Recognizing a Flavobacterium T9SS sorting domain with a minibinder

A protein surface that mixes hydrocarbon, charge and exposed backbone poses a problem of exchange: each polar group that gives up water needs a suitable partner in return. The T9SS type A sorting domain-containing protein from Flavobacterium offers such a site, with strands bearing lysines and hydrophobic side chains beside a largely polar loop. The binder is a helical protein of 90 residues.

Target sequence: MCCIKYKFFQLIADINIYPNPSNNQRVNIETENELDDIQLININGQIMQEIKKPSAQNHTYTLENLPKGFYFLKLSADSRSITKKIIIN

Starting binder: DKYGINYGFFLNEAKKLLENALERSDDPELIRAYRRMIRKVERLQRRRRDKARGFRRLLRDAERLVRELPRARRDVEDFLDIVRAVVRAQ

Here is the predicted structure of the unmutated complex.
Amino acid sequence: MCCIKYKFFQLIADINIYPNPSNNQRVNIETENELDDIQLININGQIMQEIKKPSAQNHTYTLENLPKGFYFLKLSADSRSITKKIIIN
Amino acid sequence: DKYGINYGFFLNEAKKLLENALERSDDPELIRAYRRMIRKVERLQRRRRDKARGFRRLLRDAERLVRELPRARRDVEDFLDIVRAVVRAQ
Repeated sequence: MCCIKYKFFQLIADINIYPNPSNNQRVNIETENELDDIQLININGQIMQEIKKPSAQNHTYTLENLPKGFYFLKLSADSRSITKKIIIN
Repeated sequence: DKYGINYGFFLNEAKKLLENALERSDDPELIRAYRRMIRKVERLQRRRRDKARGFRRLLRDAERLVRELPRARRDVEDFLDIVRAVVRAQ
């Protein structure tokens, strides 16, 4: 009973986003976690793109056609989230 | 400026990142430092004015934290990125 409520904080430790900066309007998000939401957010806090229930290939989610600029990716899994800065050249 | 910065949103995200750093740490000195930084964010959340100046002070304090405790850098890198980005956008 008690063992199934563990490991919710590993989302933060296991996420790699690359390339960052990106020069081809694409980034990869590598994580062992099953993400349930990905949001691209600008400095005004506006959601520019959102992918609900994204699909991973080999523990990697790929975002394409990202607009040039300075953005944040908000990554959610199991009611937890982390926000990482990205730069698209 | 023709773009308004959503300070409330970024303070919320910054606080979450510090709370994550706090939860991951078992070092008492780092834990105290992260708790102090969280209190600074919470005070800034409650201010009605001068969020821009508050973010500049937050950046100064955040950079001091990493300078004084270099081992914190990995834990707070994403927090620093948010604060730096907001200050740069001002």

All structures and outcomes here are unverified predictions from a model, not measurements. Each candidate edits the binder that is the running best, initially the starting design.

With aspartate in place of Asn6 and arginine in place of Glu13, the binder should bind far less avidly than the running best. No reliable pose emerges. Asn6 had rested against target Asn44, while Glu13 formed a salt bridge with target Lys74 and a hydrogen bond to target Thr83. Arginine would set two positive charges together, though the edits cannot be judged separately.

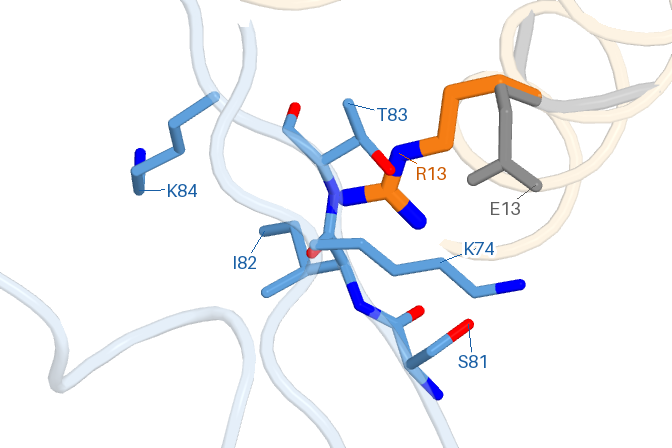
Arginine in place of Glu13, overlaid on the earlier pose near target Lys74 and Thr83, with the old side chain gray, the new one orange and target residues blue. Here and below, any dashes link polar atoms that lie close in one sampled model; the text goes by what most predictions agree on, which may be fewer bonds.

With threonine in place of Asn6 and glutamine in place of Glu23, predicted binding is much weaker. The model cannot place this binder with confidence. Neutral glutamine cannot keep the salt bridge from Glu23 to target Arg80, but disturbing the Asn6 contact with target Asn44 may matter as well.

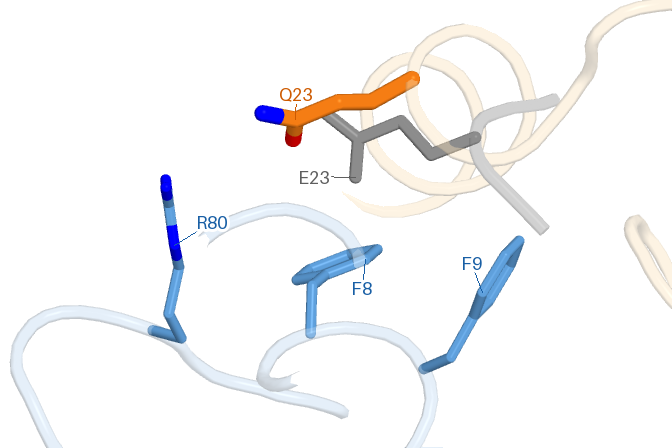
Glutamine in place of Glu23, near target Phe8, Phe9 and Arg80.

Introduced into the running best, methionine in place of Phe10 is predicted to loosen binding. The pose is uncertain. The ring had lain against target Ile43 and Phe72, and a flexible chain may fill that space less well in this setting.

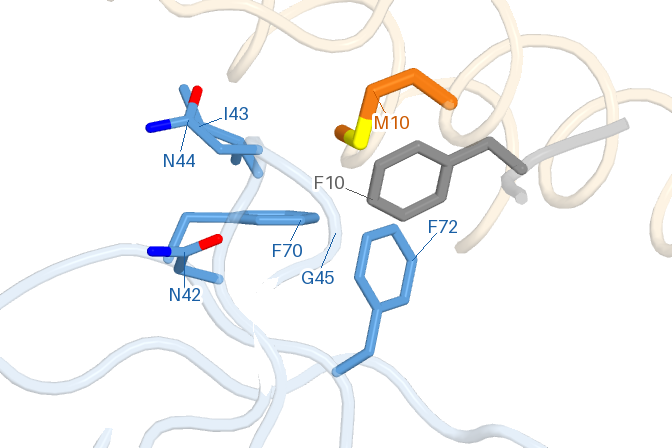
Methionine in place of Phe10, near target Ile43 and Phe72.

The binder bearing aspartate in place of Arg84 outperforms the running best in the model. Neither residue touches the target steadily, and binder Ala85 loses contact with target Phe70, so the contacts do not explain the gain. A more negative helix might suit the target's lysines. This candidate becomes the running best.

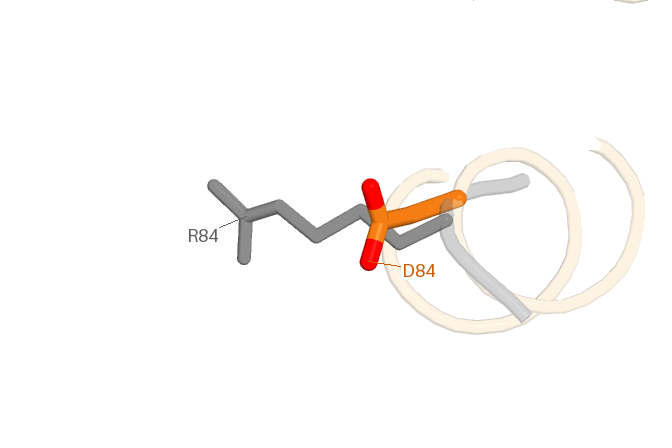
Aspartate in place of Arg84, with no target residue close enough to draw.

Given leucine in place of Asp78, the candidate is expected to fall far short of the running best. No dependable pose is found. Asp78 had formed a salt bridge with target Lys84, and a hydrocarbon presumably leaves that charge unanswered.

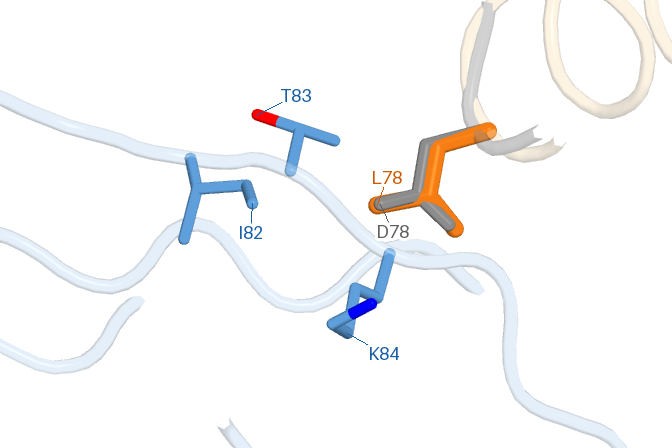
Leucine in place of Asp78, overlaid on the earlier pose near target Lys84.

The binder with methionine in place of Phe10, now alongside Asp84, should bind far less avidly than the running best. Again the ring that met target Ile43 and Phe72 is gone, and the model settles on no arrangement.

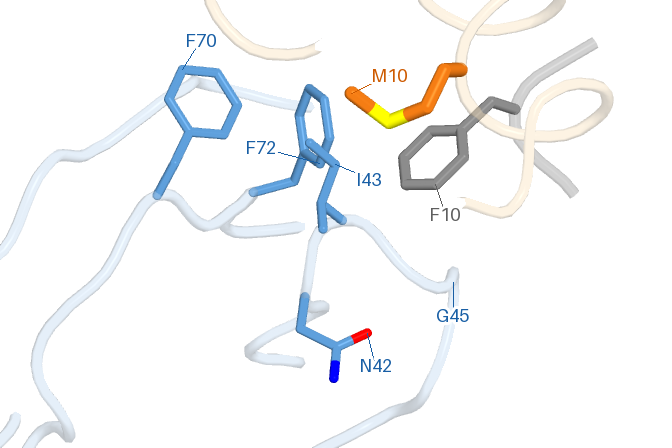
Methionine in place of Phe10, near target Ile43, Phe70 and Phe72.

With lysine in place of Gly4 and asparagine in place of Leu17, predicted binding is much stronger. Position 4 keeps its backbone hydrogen bond to target Asn44. Leu17 had only grazed target Ile82 and Thr83, whereas Asn17 hydrogen-bonds to the Thr83 backbone. Binder Glu23 gains contact with target Leu11, and binder Asn6 eases away from target Asn44. Pairing an amide with exposed backbone plausibly helps, although neither edit is isolated. Both are carried forward.

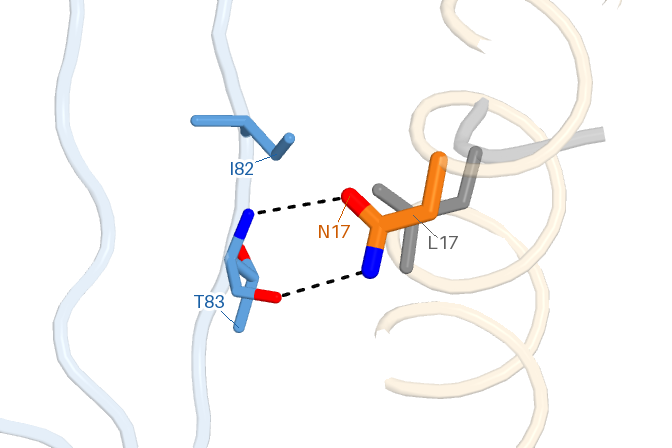
Asparagine in place of Leu17, near target Ile82 and Thr83.

Asparagine in place of the binder's Phe9 is predicted to loosen binding greatly. No credible pose remains. The ring had covered target Ile41 and Gly45, and since glycine has no side chain, a broad ring can approach closely there. A small polar amide is probably a poor substitute.

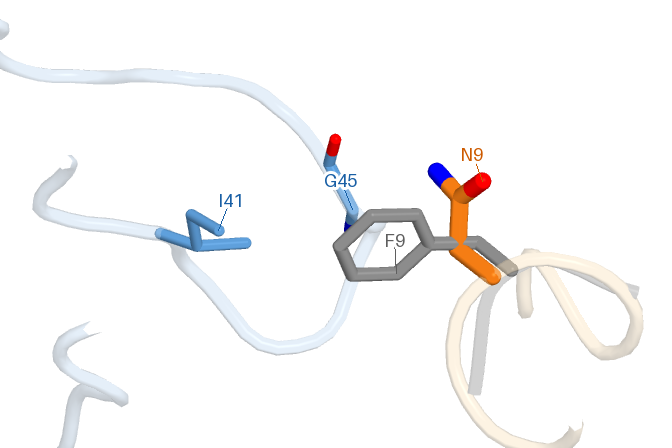
Asparagine in place of binder Phe9, overlaid on the earlier pose near target Ile41 and Gly45.

The binder bearing lysine in place of Asp81 and leucine in place of Ala89 performs far below the running best in the model. Its placement is unresolved. Lysine would turn the salt bridge with target Lys85 into a repulsion, while leucine adds bulk where alanine met target Ile43. Either could contribute.

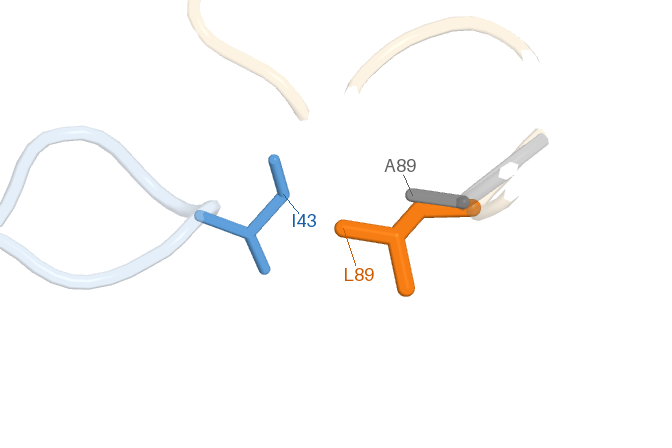
Leucine in place of Ala89, overlaid on the earlier pose near target Ile43.

Given methionine in place of Lys2 and proline in place of the binder's Phe9, the candidate is expected to fall well short. It has no trustworthy pose. Lys2 had a backbone hydrogen bond to target Asn44, which methionine could in principle retain. Proline removes the ring from target Ile41 and Gly45 and can distort a helix, making it the likelier cause.

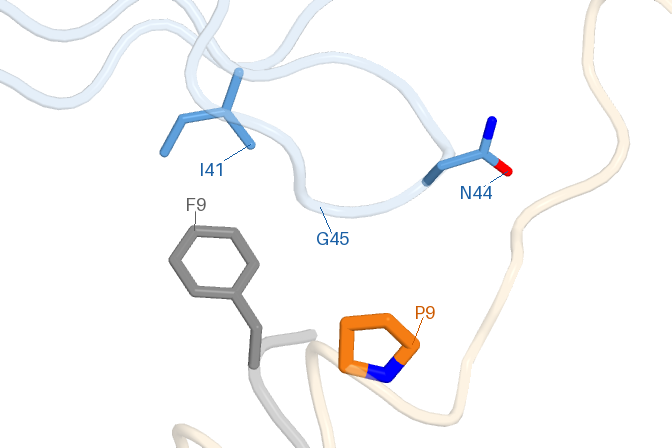
Proline in place of binder Phe9, near target Ile41, Asn44 and Gly45.

The binder with glutamine in place of Lys16 and leucine in place of Ala89 should bind less avidly than the running best. Glutamine removes a positive charge near target Lys74 and just brushes target Ser81. Leucine keeps the contact with target Ile43, while binder Glu23 loses target Leu11. These contacts offer no clear explanation, but relieving a repulsion evidently does not guarantee a predicted gain.

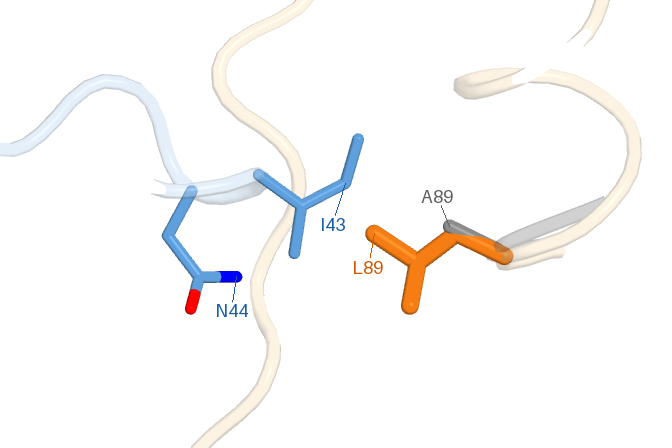
Leucine in place of Ala89, near target Ile43 and Asn44.

With valine in place of Asn6, predicted binding is much weaker. Asparagine had lightly touched target Ile43, Asn44 and Gly45. Valine sits against Asn44, and binder Asn20 gains target Ile12, but binder Lys4 loses its backbone hydrogen bond to target Asn44 and binder Glu23 leaves target Leu11. Asparagine may permit a loop shape that branched valine resists.

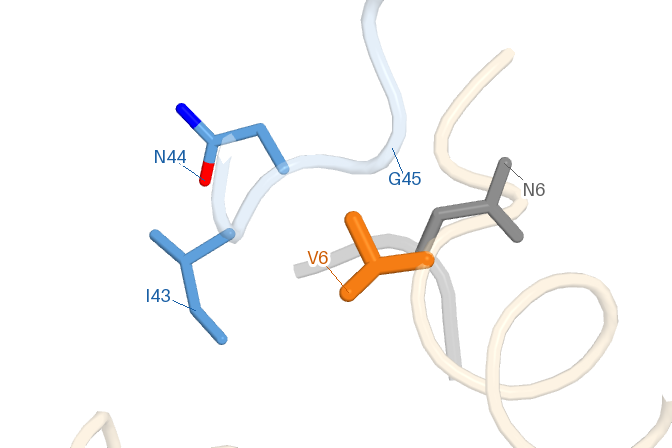
Valine in place of Asn6, near target Ile43, Asn44 and Gly45.

Together, methionine in place of Ile5 and methionine in place of Phe10 are predicted to tighten binding greatly. Ile5 had skimmed target Ile43 and Asn44, whereas Met5 lies against Asn44. Met10 retains target Gly45 and Phe72 but gives up Ile43. Binder Asn6 gains a backbone-to-backbone hydrogen bond with target Asn44, and the backbone bond of binder Lys4 moves from that residue to target Gln46. Binder Arg24 gains target Phe9, while binder Glu23 and Ala89 lose target Leu11 and Ile43, respectively.

Since Met10 alone fared poorly twice, its effect seems to depend on context, perhaps Met5 or the intervening Lys4 and Asn17. The pair joins the running best.

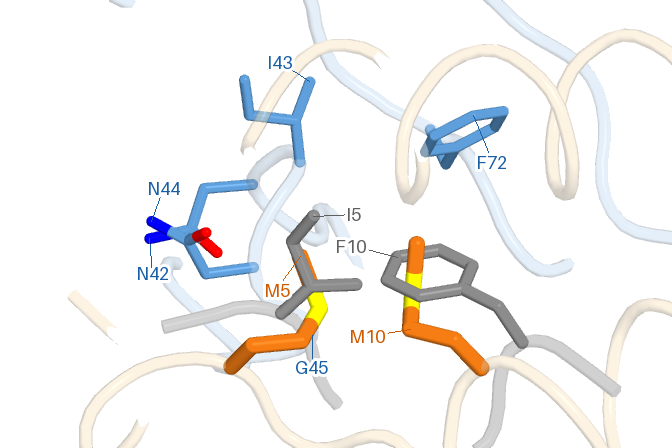
Methionines in place of Ile5 and Phe10, near target Asn44, Gly45 and Phe72.

The binder bearing arginine in place of Asn17 badly underperforms the running best in the model. No convincing pose is obtained. Arginine is probably too long to reproduce the hydrogen bond to the target's Thr83 backbone, and it brings positive charge to a lysine-rich strand.

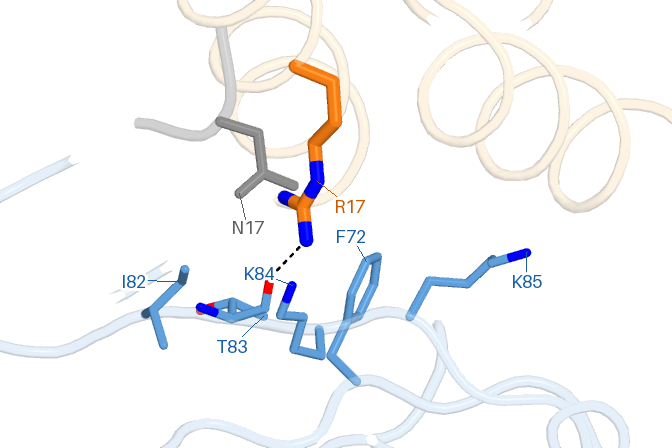
Arginine in place of Asn17, near target Ile82, Thr83 and Lys84.

Given asparagine in place of Met10 and threonine in place of Asp78, the candidate is expected to fall far short. Its pose is undetermined. One edit withdraws a nonpolar chain from target Gly45 and Phe72, and the other removes the charge paired with target Lys84. Their shares cannot be separated.

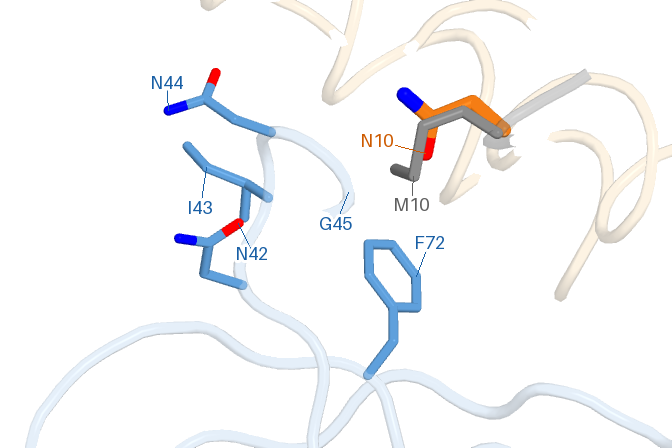
Asparagine in place of Met10, overlaid on the earlier pose near target Gly45 and Phe72.

The binder with lysine in place of Glu13 should bind far less avidly than the running best. The model finds no secure pose. Glutamate had engaged target Lys74 and Thr83, and the single edit supports the inference drawn from arginine, that positive charge is unsuitable opposite Lys74.

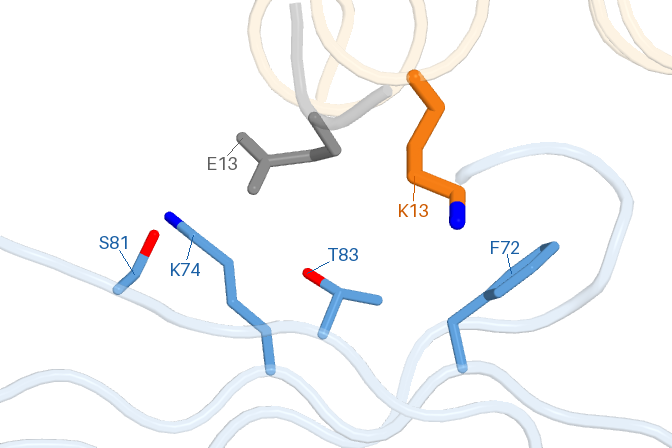
Lysine in place of Glu13, near target Lys74 and Thr83.

The best design overall carries Lys4, Met5, Met10, Asn17 and Asp84. It has a confidently modelled interface and is predicted to bind far better than the start.

Final binder: DKYKMNYGFMLNEAKKNLENALERSDDPELIRAYRRMIRKVERLQRRRRDKARGFRRLLRDAERLVRELPRARRDVEDFLDIVDAVVRAQ

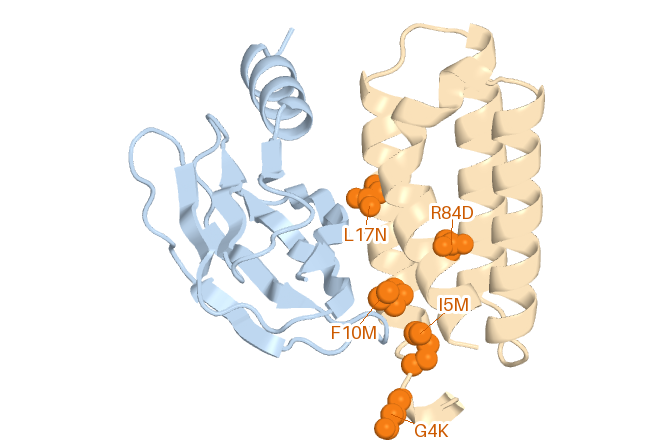
The final complex, with the target pale blue, the binder pale orange and side chains that differ from the start as orange spheres.

The predictions favor a nonpolar center on the binder, with an aromatic ring at position 9 over target Ile41 and Gly45 and a hydrophobic side chain at position 10 against target Phe72. Methionine succeeds there only in company with other edits. Binder Ile82 and Ala85, both untested, also meet target Phe72.

Around that center, the model favors carboxylates: binder Glu13 facing target Lys74 and Asp78 facing target Lys84, with less direct evidence for Asp81 facing target Lys85 and Glu23 facing target Arg80. It also favors a short amide at binder position 17 for the target's Thr83 backbone, and a binder loop that keeps Asn6 and hydrogen-bonds through its backbone to target Asn44 and Gln46. The edits to avoid, by these predictions, are those that neutralize or reverse the paired acids, make binder positions 9 or 10 polar, or put a branched residue at 6 or arginine at 17.